Side-chain changes in a minibinder against a Bacillus DUF3846 protein

The target is a DUF3846 domain-containing protein from Bacillus.

Target sequence: MKKAILVNHQNNRIIELPSTLQERQKLVGADFLNVLRLSNNIDIWYDDEGANKQLDYLSEITEPNGDKHVLFGNYFVTSVNDEGETIGLSEEQIKYFSTFGYRVWKKHK

Starting binder sequence: MEFKTLQEILMALIQMRDKGKTIEQIKTFFKELEQEFKEQIKELKADEDAGDEYSKRQIEKLENLLETASDYFEAFIEQYEEEQQ

All structures and binding outcomes here come from computation, not measurement.

1. The first variant makes A12G in the binder's helix 1 and K61Q in helix 3, where neither original residue steadily touches the target. Per the model, the pair probably leaves affinity about the same. The new residues also stay clear of the target, although binder Y72 loses its hydrogen bond to the backbone of target L55. The starting design remains the running best.

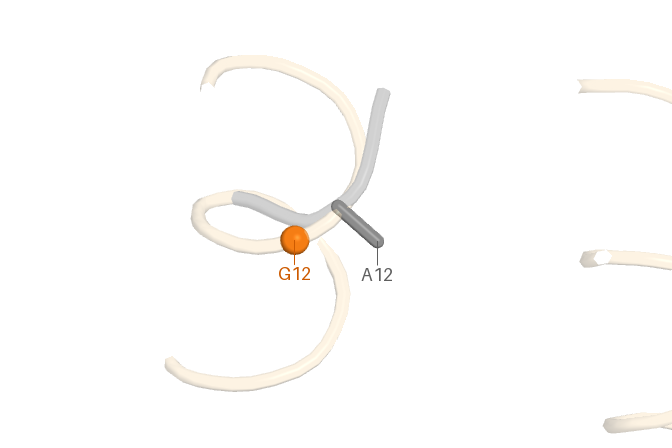
A12G, with no target residue near enough to draw; close-ups show old side chains in gray, new ones in orange and target residues in blue. Dashes in these pictures mark polar contacts in a single prediction; the discussion ignores those that don't recur across predictions.

2. Q58R and N64F replace two helix 3 residues that have no lasting target contact. Versus the running best, this variant is predicted to bind better. R58 stays unengaged, while F64 lies against target N52 and Q54; binder Q7 and T68 each lose a hydrogen bond. The ring may bury additional loop surface, but its contribution is not isolated. Both changes are carried forward.

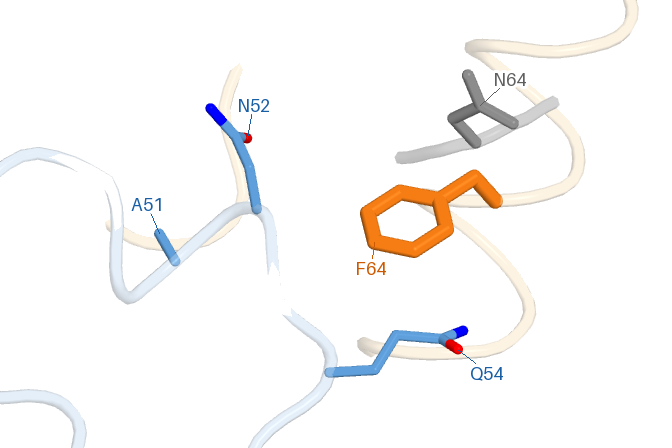
N64F beside target A51, N52 and Q54.

3. I14V shortens a helix 1 side chain that rests on target E60, K68 and W105, and E67N alters a helix 3 position without steady contact. The combination appears, in the prediction, to impair binding severely. No reliable complex emerges, so new contacts cannot be read. Valine may fit poorly here, and it favors helices less than isoleucine does. The variant is dropped.

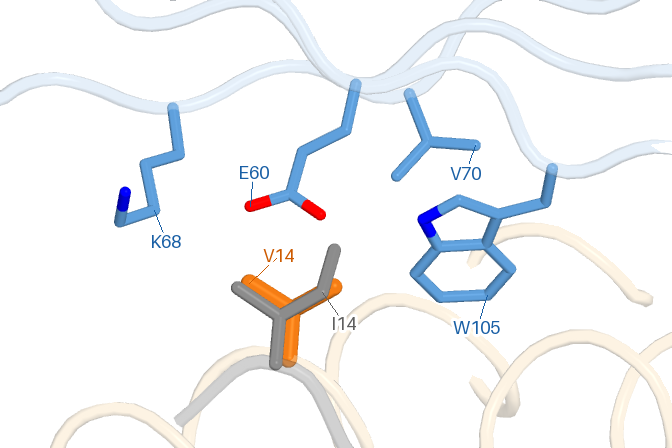
I14V among target E60, K68, V70 and W105.

4. E67F changes that same unengaged position. It comes with Y72H, at a tyrosine that hydrogen-bonds to the target's L55 backbone and touches its L58, F72 and K107. This mutant should bind less avidly than the running best. Binder F67 reaches target Q54 as F64 loses it, and binder D71 gains a salt bridge to target K107. H72 retains only target L58 and F72, suggesting that the shorter ring cannot span the site. Neither change is kept.

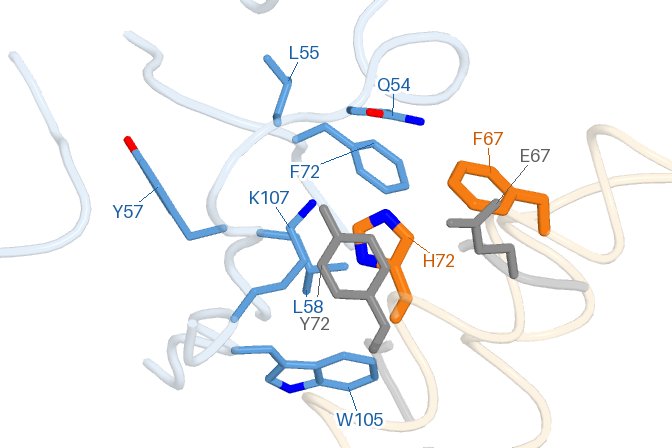
Y72H and E67F with target Q54, L55, L58, F72 and K107.

5. Q7S trims a helix 1 glutamine that grazes target V70 and F72, while I14M replaces the isoleucine against target E60, K68 and W105. Per the model, these changes probably lower affinity. S7 only brushes target F72, and M14 trades target K68 for V70. Methionine's flexibility or serine's weak helix preference could be responsible. The running best stands.

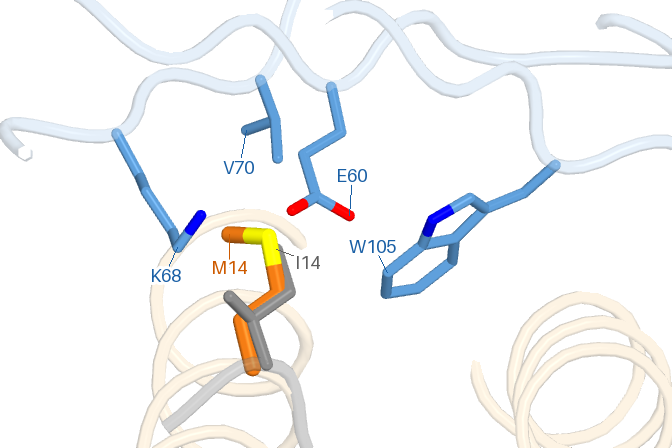
I14M near target E60, K68, V70 and W105.

6. Y72L replaces the tyrosine that spans target L55, L58, F72 and K107. E78D shortens a helix 3 glutamate that touches and hydrogen-bonds to target H108. Versus the running best, the modelled variant binds worse, and it is discarded. D78 preserves both interactions, but L72 touches only target L58. The likely cost is the loss of tyrosine's broad ring and hydroxyl, consistent with the histidine variant.

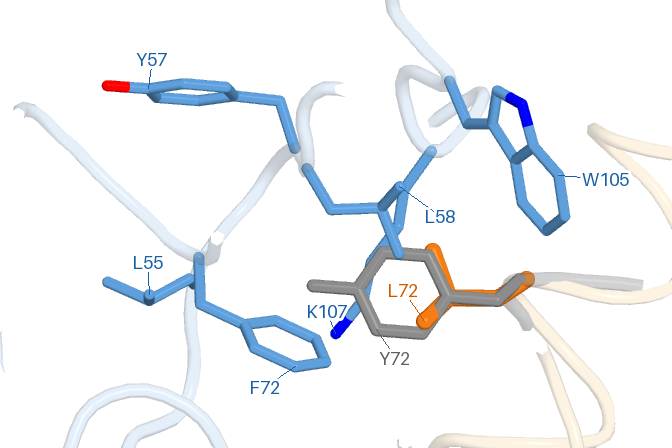
Y72L with target L55, Y57, L58, F72, W105 and K107.

7. F64T removes the ring lying on target N52 and Q54, and E78T removes the carboxylate bonded to target H108. The pair appears to have little effect on predicted binding. Neither threonine holds a steady contact, so these peripheral interactions seem dispensable, which also weakens the case for the ring explaining variant 2. The running best is unchanged.

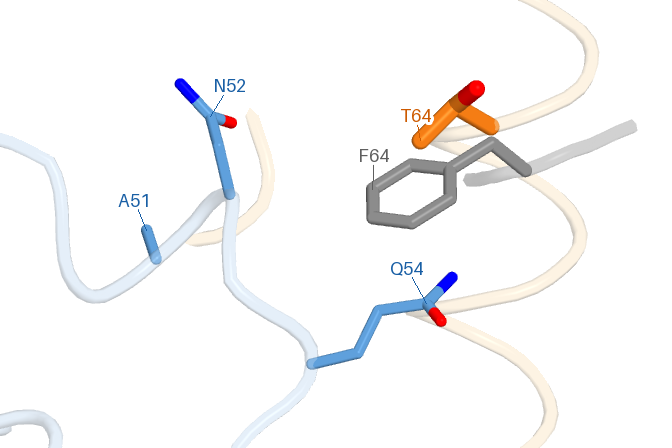
F64T beside target A51, N52 and Q54.

8. I14V, at the contact with target E60, K68 and W105, is now paired with E83D, which shortens the helix 3 partner in a salt bridge to target R103. This mutant should bind far less avidly than the running best and is rejected. The model finds no dependable binding arrangement. Valine is a suspect shared with variant 3, though aspartate may also fall short of the arginine.

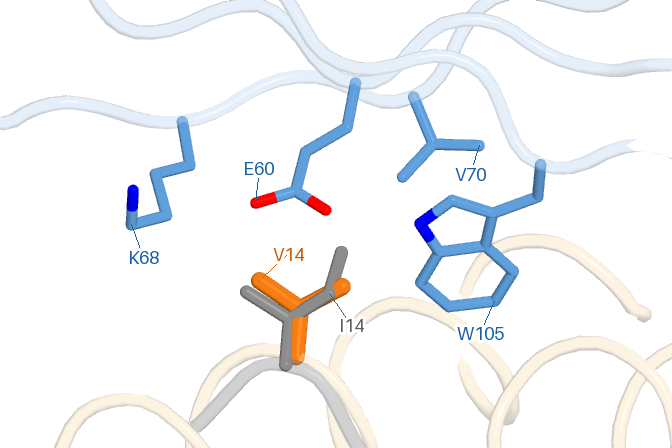
I14V with target E60, K68, V70 and W105.

9. R17N replaces a helix 1 arginine that forms a salt bridge with target E60 and touches R103, despite the nearby positive charges of target K68 and R103. D71P replaces a helix 3 aspartate that skims target K107 and K109. Per the model, affinity probably falls sharply, and the pair is dropped. The complex becomes too uncertain to interpret. Asparagine cannot supply the salt bridge, and proline tends to break helices; either could suffice.

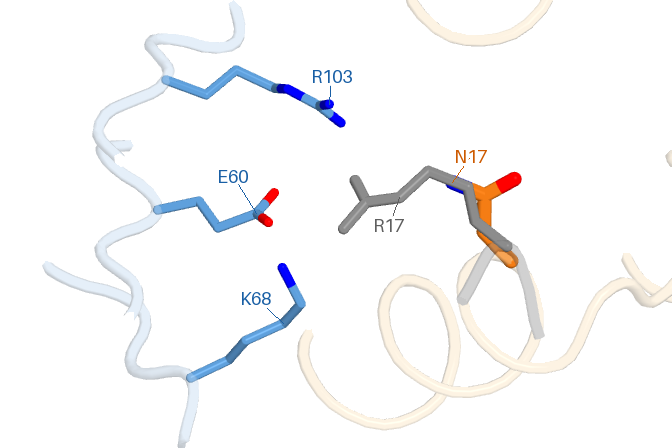
R17N facing target E60, K68 and R103.

10. L6F and L10I alter two helix 1 leucines that both touch target F72, with L10 also reaching target W105. Versus the running best, the variant is expected to bind much worse. No trustworthy placement is found. The bulkier F6 may crowd this hydrophobic patch, or isoleucine's shape may not suit it. Both leucines stay.

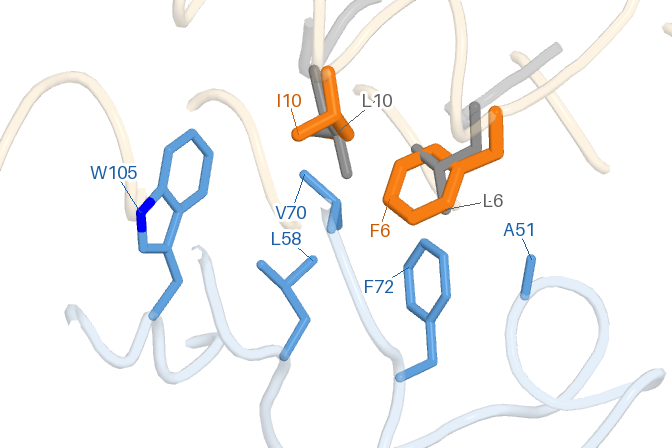
L10I and L6F near target A51, L58, V70, F72 and W105.

11. L13F enlarges a helix 1 residue with no steady contact, and F76Q replaces a helix 3 ring resting on target W105. Together they appear to impair predicted binding and are not retained. Both new residues touch W105, and helix 3 gains contacts with target K106 and H108. However, binder Y72 loses target F72, and binder F64 loses target Q54. Polar glutamine may cover the tryptophan less effectively than phenylalanine.

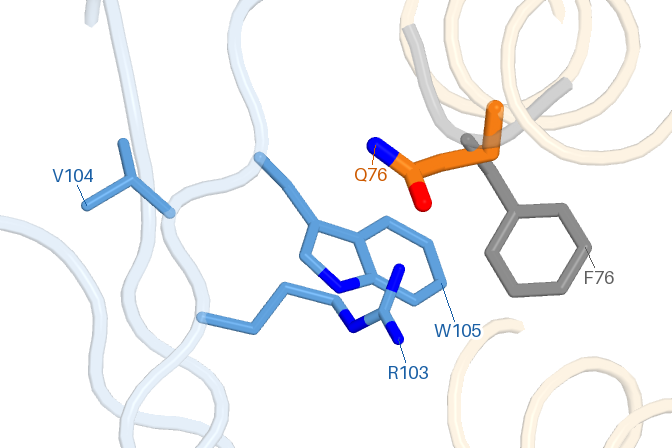
F76Q beside target R103, V104 and W105.

12. I14A cuts back the side chain against target E60, K68 and W105, while Q79E charges a helix 3 residue that lightly touches target V104. The mutant should bind far less avidly than the running best, which stays in place. No credible complex is obtained. Alanine may leave a gap in this design, or glutamate may sit badly near the target's backbone carbonyls.

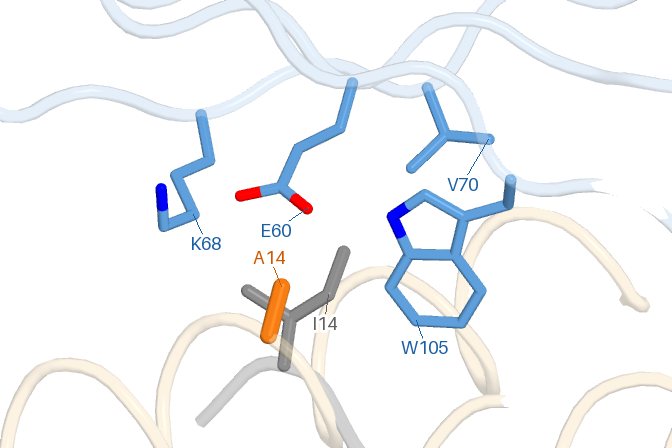
I14A amid target E60, K68, V70 and W105.

13. F64Y adds a hydroxyl to the ring on target N52 and Q54, and F76L replaces the ring on target W105. Per the model, the pair probably lowers affinity greatly, and it is set aside. The binder's placement is unresolved. Since position 64 accepted threonine and variant 11 also suffered without F76, losing that ring is the likelier cause.

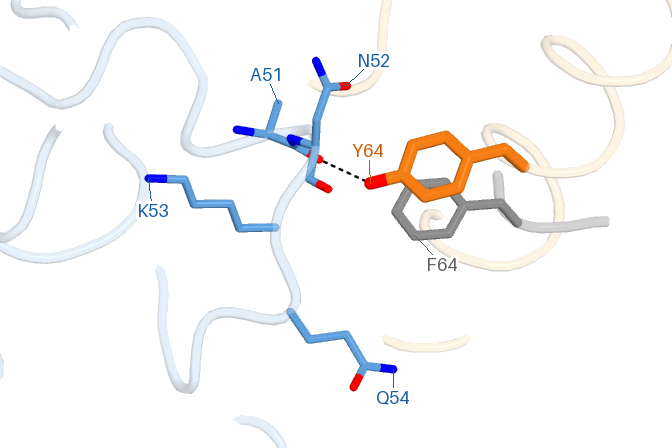
F64Y near target A51, N52, K53 and Q54.

14. Q79W enlarges the residue grazing target V104, and E83G removes the salt bridge to target R103. Versus the running best, this variant is computed to bind far worse. Again no convincing complex forms. Tryptophan may be too bulky, while glycine gives up both charge and helix stability. Neither change survives.

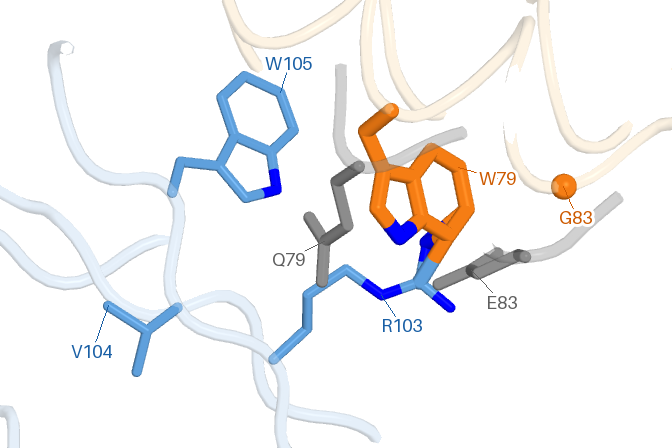
Q79W and E83G with target R103, V104 and W105.

15. L10V shortens the leucine on target F72 and W105, and E81K reverses a helix 3 charge that makes no steady contact. The pair appears to improve predicted binding greatly. V10 touches target L58, V70 and W105, while K81 remains unengaged. Binder F64 gains target K53, and binder T68 and Q79 hydrogen-bond to target Q54 and the V104 backbone, respectively. The compact valine may let the helices settle more closely, though a charge effect cannot be excluded. This becomes the running best.

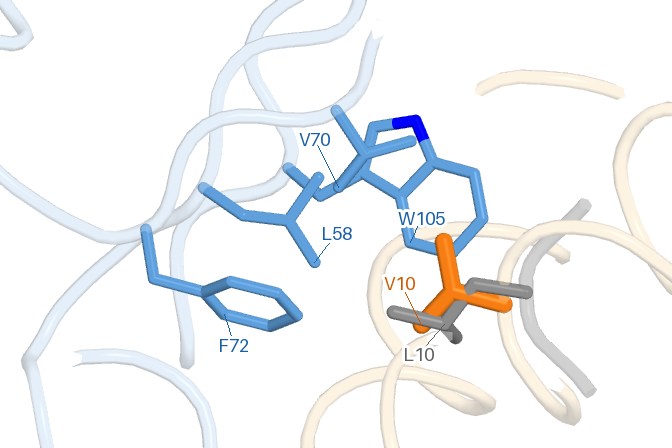
L10V among target L58, V70, F72 and W105.

16. I14A again trims the contact with target E60, K68 and W105, now alongside A75D, at a helix 3 alanine touching target W105. This mutant should bind more avidly than the running best. A14 touches only target K68, while D75 hydrogen-bonds to target H108 and the K106 backbone. Binder Q7 and M11 gain packing on target V70 and K68, respectively, and binder F64 loses target N52, K53 and Q54. Aspartate plausibly suits this basic stretch. The contrast with variant 12 suggests that alanine's effect depends on accompanying residues, perhaps V10. Both changes are kept.

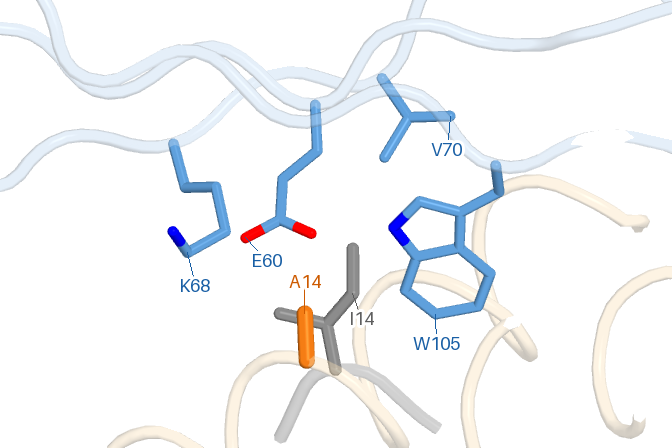
I14A relative to target E60, K68, V70 and W105.

Variant 16 is the best design overall and is predicted to bind far better than the start. It carries L10V, I14A, Q58R, N64F, A75D and E81K.

Final binder sequence: MEFKTLQEIVMALAQMRDKGKTIEQIKTFFKELEQEFKEQIKELKADEDAGDEYSKRRIEKLEFLLETASDYFEDFIEQYKEEQQ

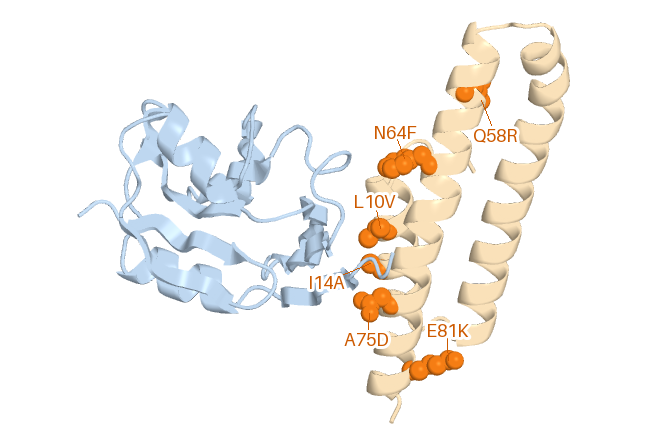
The final complex, with the target pale blue, the binder pale orange and side chains that differ from the start as orange spheres.

The predictions favor a fitted hydrophobic center over target L58, V70, F72 and W105. The binder supplies leucine at 6, compact valine at 10, phenylalanine at 76 and tyrosine at 72, which also hydrogen-bonds to the target's L55 backbone. Alanine serves at binder position 14 in the company of V10 and D75.

Around that center, the models favor complementary polar groups. Binder R17, D18 and E83 form salt bridges with target E60, K68 and R103, respectively. Binder D75 bonds to target H108 and the K106 backbone, and binder Q79 to the V104 backbone. Binder positions 64 and 78 seem less demanding.

The predictions argue against giving up the aromatic residues at binder positions 72 and 76, or the long charged side chains at 17 and 83. Proline within helix 3, valine at 14, added bulk at 6, and glutamate or tryptophan at 79 are also suspect. Because all changes came in pairs, each of these preferences remains an inference.